The target was a transcriptional regulator, or possibly one domain of it, and the binder was an 86-residue minibinder. The site combined strands and loops, with nonpolar side chains such as L143, L152 and W155 alongside charged ones such as D140, R171, E173, D174 and E175.

Target sequence: MSAVDELFVAFRDYLLSRSDPTLQHFIQGFAWSMTERVLAPHDLPVLAYLGALDRPGNGAEGALFERLTNAADMLHWAQTYSITDFGGDFLQRYGWVELFGTRGHFASEEMAGGFLLLGPKVHYPDHHHTAEEIYIPLIDGSLWSKDGQPFLPRWSGEIIHHPSNIRHAMRTEDEPLVALYLWRGGPLAQKSIISGSMQ

Starting binder: SFFNTDGFTDEEKKDAKKFAEEGLEKLKAGKSAKEVAEEGLKEAKNRPSVSKKYKEFGGSDENLLIYLNHKFTILKRKYLRKKKKS

Co-folded model of the target and the binder:
Amino acid sequence: MSAVDELFVAFRDYLLSRSDPTLQHFIQGFAWSMTERVLAPHDLPVLAYLGALDRPGNGAEGALFERLTNAADMLHWAQTYSITDFGGDFLQRYGWVELFGTRGHFASEEMAGGFLLLGPKVHYPDHHHTAEEIYIPLIDGSLWSKDGQPFLPRWSGEIIHHPSNIRHAMRTEDEPLVALYLWRGGPLAQKSIISGSMQ
Amino acid sequence: SFFNTDGFTDEEKKDAKKFAEEGLEKLKAGKSAKEVAEEGLKEAKNRPSVSKKYKEFGGSDENLLIYLNHKFTILKRKYLRKKKKS
Repeated sequence: MSAVDELFVAFRDYLLSRSDPTLQHFIQGFAWSMTERVLAPHDLPVLAYLGALDRPGNGAEGALFERLTNAADMLHWAQTYSITDFGGDFLQRYGWVELFGTRGHFASEEMAGGFLLLGPKVHYPDHHHTAEEIYIPLIDGSLWSKDGQPFLPRWSGEIIHHPSNIRHAMRTEDEPLVALYLWRGGPLAQKSIISGSMQ
Repeated sequence: SFFNTDGFTDEEKKDAKKFAEEGLEKLKAGKSAKEVAEEGLKEAKNRPSVSKKYKEFGGSDENLLIYLNHKFTILKRKYLRKKKKS
């Protein structure tokens, strides 16, 4: 198996091993048998932060993080935003990869899943989208805001659920953000909408 | 650094460094991360750096305590890891 195949198996097994009712309801009925696409690797400046991270230890999040790191140079990392959205510093410290979905390494029309990376000292402003979303951080201490509430830190392994069209934002301090994401129940390739009445 | 100090005044940055150093000494003395965070919350109105974070978290005692507990838990873990390596 390639490192990308091993990452996919680890991603699936991680989610299926979790007992959280919100997560299990979200992924209920999803077919994990998918055709692989041939995607050329594509790197981003944000990948430099993966090697410097404190791992979450020997737990399930740490094991998945190690699989991500092992596969990272074979993945097609991407950006949604341009310099006119949030500036050049953001583009140096931001990126995502779709592991499966309408554009990812594995084909699905039902659900998209992958990873979000933010470097240190990043503010990802309020945004929203039609698809319902799950995030699960793989490292501790990233800051999350939902529905205009104050930012709060989250531990690795916490389930963060974003209902359809709820505004949400993320912020990093000294530690980067590494999180898996899932999108379901809306267009899987929609560009996130910057929420208009933010700071 | 312990806090992200972007947008802090020089006074707030100086206090942030001092607050983190004092907190680390309390952790070395055997206090739990929660105990050190609770002490920090009590000082929120009197310390420029902590007061700024208090406002950032909506002026909520509960939210600031959650944040400080996270920060001191991570700080203690990093200290213990560095001590083991040396």

The binder met this surface through its N-terminal loop, helix 3 and helix 4. Each mutant was built from the best binder so far, the working design, and compared with it. All structures and binding effects here came from computation rather than experiment.

## Mutant 1: N69Y

Binder residue N69, in helix 4, had no steady contact with the target. Replacing it with tyrosine was predicted to strengthen binding, and the mutant became the working design. Y69 packed against the target's W155, probably because its large ring could reach an aromatic surface that asparagine could not.

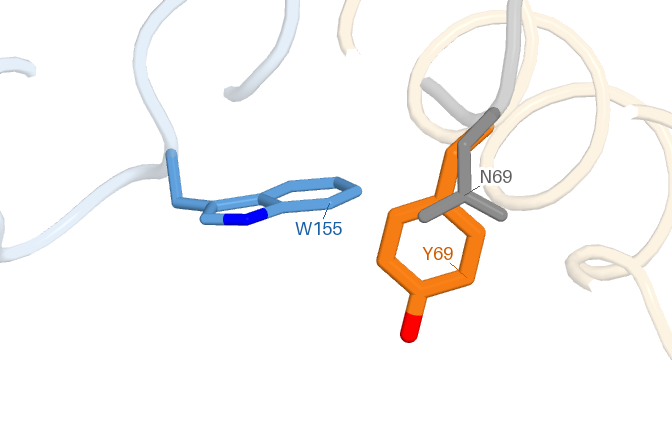
N69Y beside the target's W155, with the old side chain gray, the new one orange and target residues blue. These views use one predicted model apiece and draw its polar contacts as dashes; the text goes by what most predictions agree on, which may be fewer bonds.

## Mutant 2: Y69Q

Next, the binder's Y69, resting on target W155, became glutamine. Predicted binding weakened sharply. Q69 made no steady contact, suggesting that a flexible amide was a poor substitute for a ring.

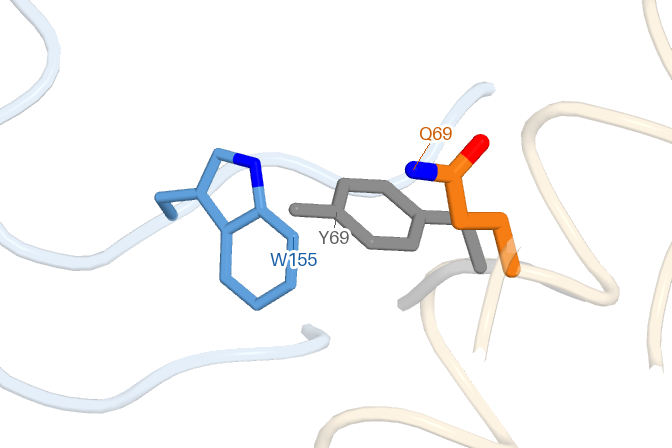
Y69Q and the target's W155.

## Mutant 3: T73I

T73, a turn further along binder helix 4, also packed on target W155. Isoleucine here was predicted to weaken binding. I73 kept that packing, so the contacts did not explain the loss.

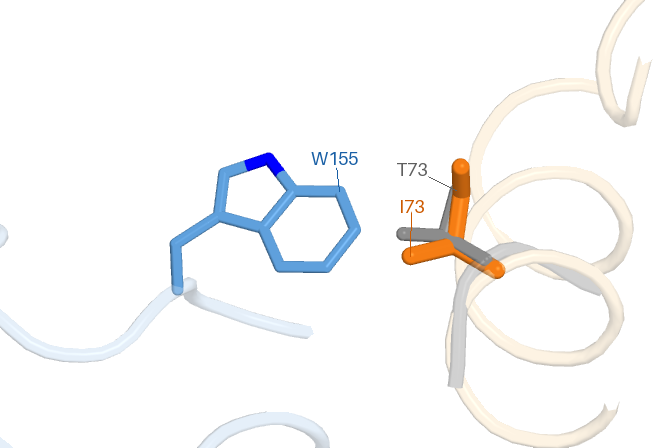
T73I near the target's W155.

## Mutant 4: S1G

The binder's first residue, S1, only grazed target D174 in the working design. Switching to glycine left predicted binding about the same, and serine stayed. G1 grazed D174 too, so the serine side chain apparently added little.

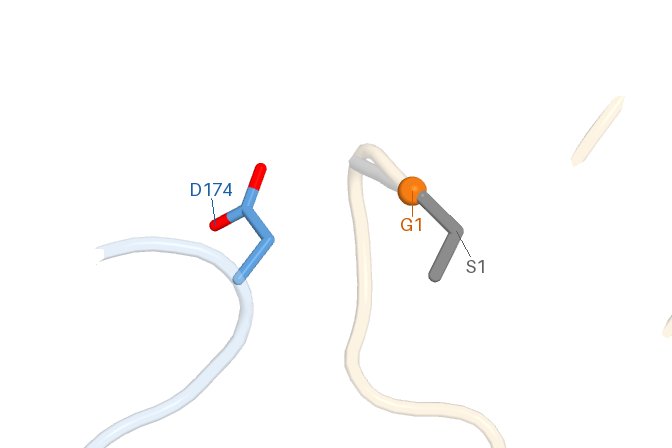
S1G with the target's D174.

## Mutant 5: Y67R

In binder helix 4, Y67 packed on the target's L143, P153 and E173 and hydrogen-bonded to E173. Arginine was predicted to weaken binding greatly, leaving no reliable model of the complex. Although it could in principle pair with E173, it probably could not replace the ring's fit against leucine and proline.

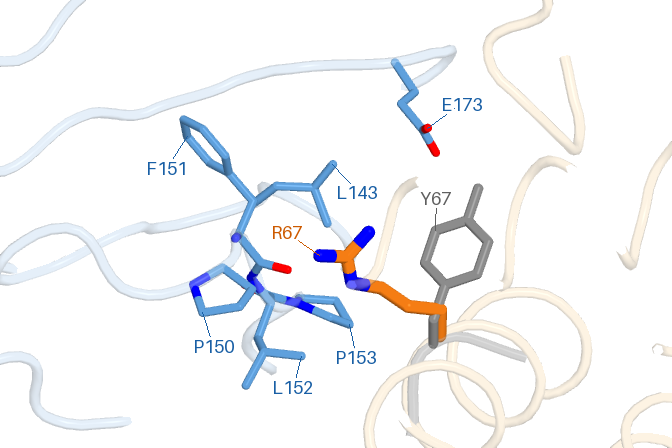
Y67R laid onto the earlier design's pose, with target residues including L143, P153 and E173.

## Mutant 6: N63L

N63, also in binder helix 4, lay against target L152. With leucine in its place, predicted binding fell steeply and the binder's position became uncertain. A nonpolar neighbor might seem to invite leucine, but this spot may depend on asparagine's compact, polar shape.

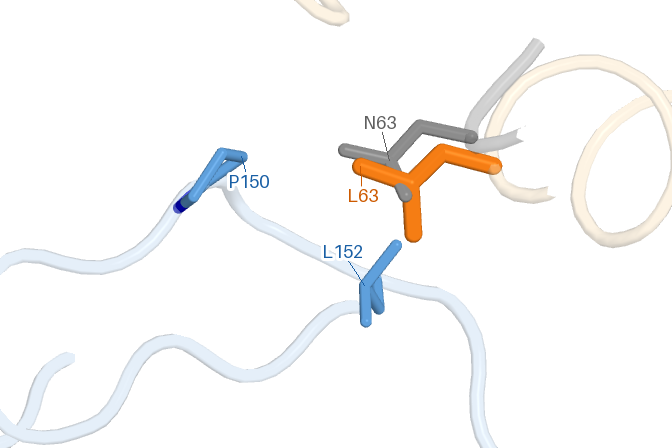
N63L beside the target's P150 and L152.

## Mutant 7: K53E

K53, in binder helix 3, formed a salt bridge with target E173. Reversing its charge was predicted to make binding much weaker, and no convincing pose emerged. The likely cause was repulsion between the new glutamate and E173.

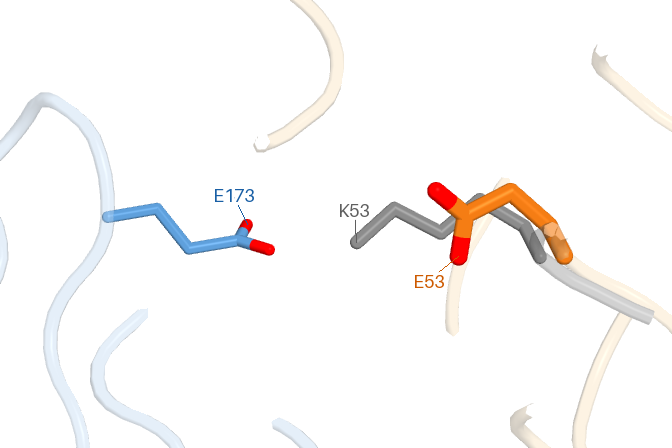
K53E and the target's E173.

## Mutant 8: S1T/K71E

This mutant changed the binder's S1, which brushed target D174, and K71 in helix 4, which formed salt bridges with E173 and D174. The pair was predicted to weaken binding severely, with no dependable pose. An acid facing those acids was the natural suspect, though neither replacement was tested alone.

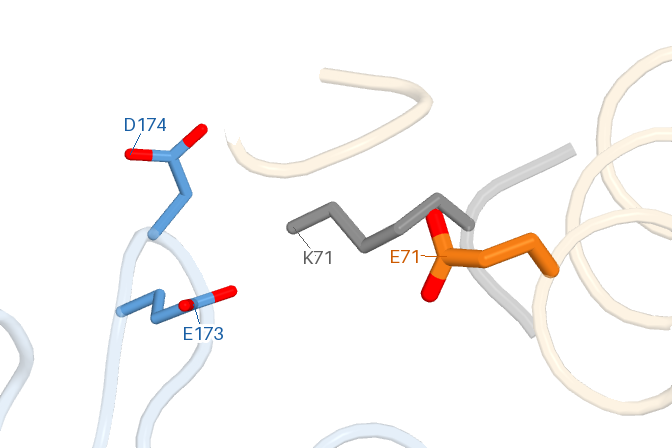
K71E near the target's E173 and D174.

## Mutant 9: N63Q

The binder's N63, against target L152, now became glutamine. A large drop in binding was predicted, and the binder could not be placed with confidence. Glutamine keeps the amide but adds a carbon, so together with N63L this suggested little tolerance for a bulkier side chain.

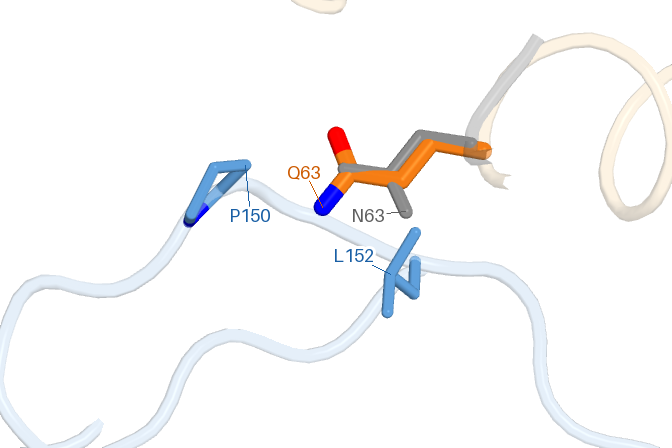
N63Q beside the target's P150 and L152.

## Mutant 10: S1D/N4D

Aspartates went into the binder's N-terminal loop at S1, which skimmed target D174, and N4, which packed on E173. Together they were predicted to weaken binding markedly, and the pose became unreliable. Nearby target acids might have repelled them in this design, but there were no trustworthy contacts to confirm that.

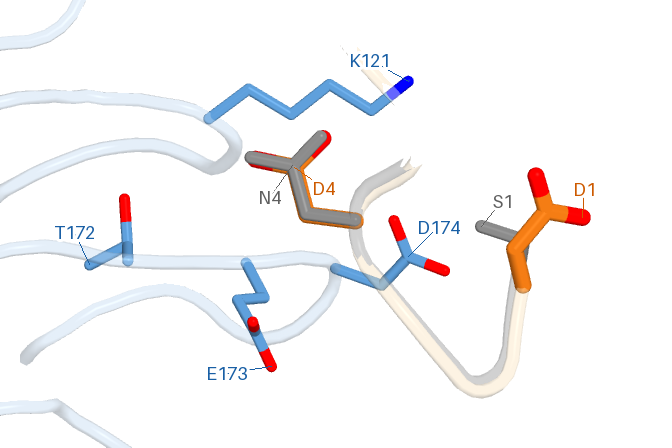
S1D/N4D with the target's K121, T172, E173 and D174.

## Mutant 11: S1D/F57V

Here the binder's S1, at the edge of target D174, changed along with F57, which packed from helix 3 onto F151 and L152. The combination was predicted to strengthen binding and became the working design.

D1 lightly touched the target's K121 and D174, while V57 kept L152 but lost F151. In binder helix 4, H70 gained packing on target R154, and I74 on E175. The smaller valine may have let the binder settle differently, though this comparison could not separate the replacements.

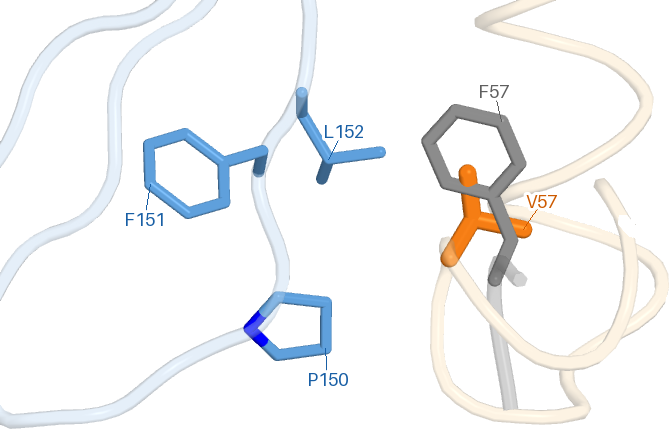
F57V beside the target's P150, F151 and L152.

## Mutant 12: K53Y

The binder's K53, still paired with target E173, was exchanged for tyrosine. Predicted binding hardly moved, and lysine was retained. Y53 had no steady contact, so the salt bridge looked dispensable here, and K53E had probably suffered more from adding an acid than from losing a base.

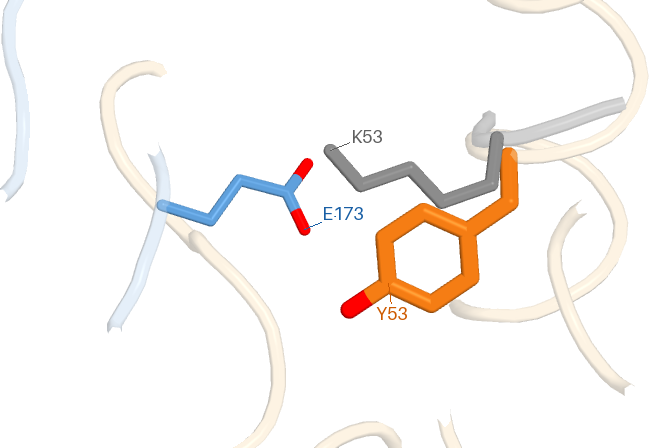
K53Y and the target's E173.

## Mutant 13: K71H/K78Y

In binder helix 4, K71 formed salt bridges with the target's E173 and D174, and K78 with D174 and E175. Replacing both was predicted to weaken binding. H71 managed a hydrogen bond to E173, while Y78 made no steady contact. Losing positive charge over this acidic loop probably hurt, although each lysine's share was unknown.

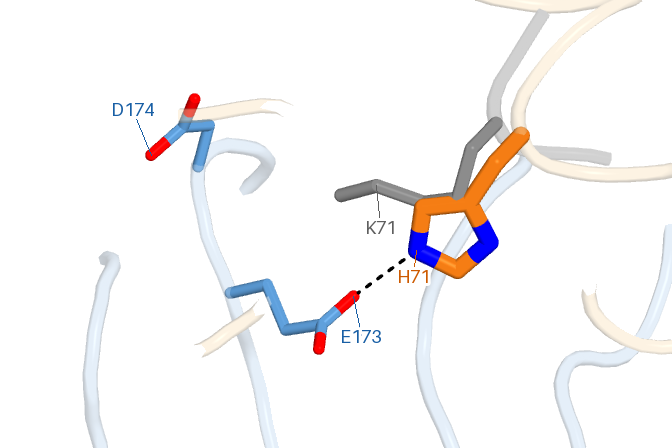
K71H near the target's E173 and D174.

## Mutant 14: I74V

I74, in binder helix 4, packed on the target's D140 and E175. Trimming it to valine gave weaker predicted binding. V74 touched E175 but no longer D140, suggesting that isoleucine's extra carbon helped span the gap.

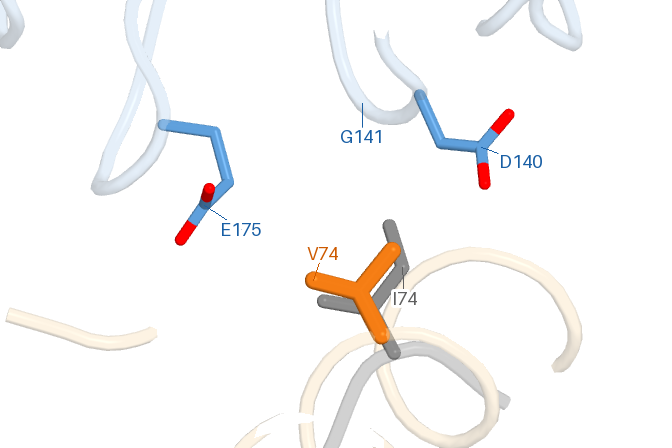
I74V with the target's D140, G141 and E175.

## Mutant 15: V57D

V57, in binder helix 3, sat against target L152. Aspartate was predicted to weaken binding drastically and gave no credible pose. Pressing a charge against leucine likely meant shedding water without gaining a polar partner.

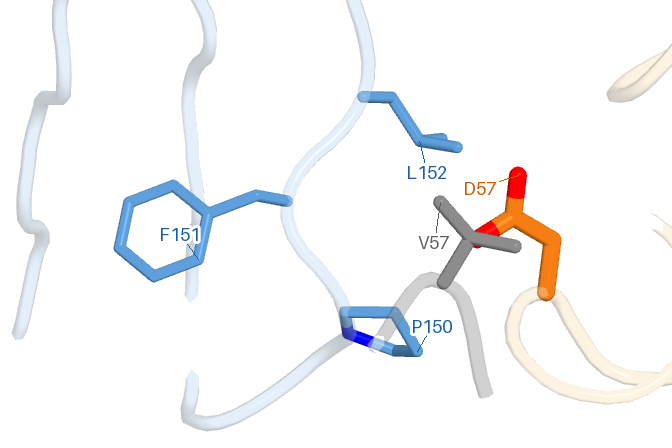
V57D beside the target's P150, F151 and L152.

## Mutant 16: N4D

The binder's N4, packed on target E173, became aspartate, this time with D1 and V57 already present. The replacement was predicted to strengthen binding and was kept. D4 still packed on E173 and added a salt bridge to target R171, the likely source of the gain, although binder H70 lost its contact with R154.

This mutant differed from mutant 10 only by F57V. Valine therefore seemed to allow an arrangement in which the loop's aspartates could find positive partners.

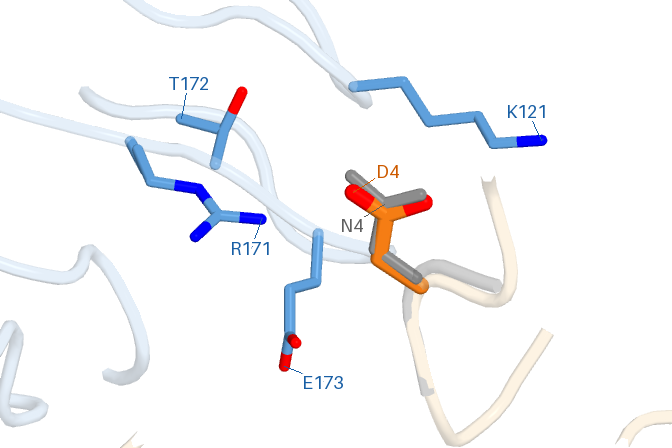
N4D with the target's K121, R171, T172 and E173.

## The final design

The best design overall carried S1D/N4D/F57V/N69Y. It was predicted to bind far more strongly than the start, with a confidently modeled interface in which binder D1 also formed a salt bridge with target K121.

Final binder: DFFDTDGFTDEEKKDAKKFAEEGLEKLKAGKSAKEVAEEGLKEAKNRPSVSKKYKEVGGSDENLLIYLYHKFTILKRKYLRKKKKS

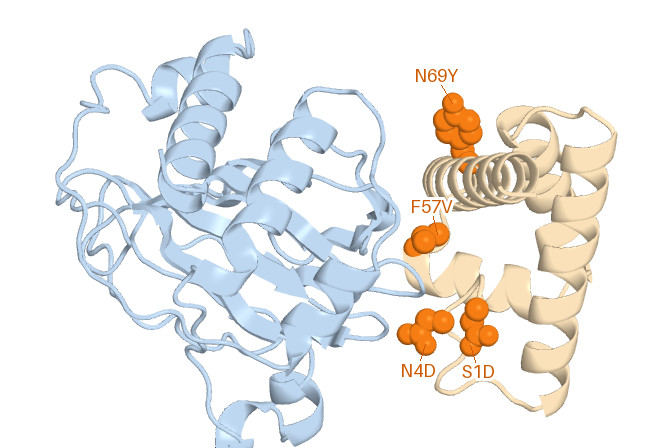
The final complex, with the target pale blue, the binder pale orange and side chains that differ from the start as orange spheres.

## What this target wants

The predictions favored an interface carried mainly by binder helix 4, with aromatic rings on the target's nonpolar surface: Y67 against L143 and P153, and Y69 against W155. Close fit seemed to matter around them, with asparagine preferred to leucine or glutamine at 63, threonine to isoleucine at 73, and isoleucine to valine at 74. Binder I66, H70 and R77 also contacted the target but were never varied.

In helix 3, the predictions favored a small nonpolar residue at 57, against target L152. They also favored keeping the binder's K71 and K78 over the acidic E173 to E175 loop, though these were only changed in paired replacements. With V57 present, they supported aspartates at binder positions 1 and 4, facing the target's K121 and R171.

The choices to avoid, by these predictions, were an acid at binder position 53 or 57, and probably 71, bulkier residues at 63, and giving up either tyrosine ring at 67 or 69.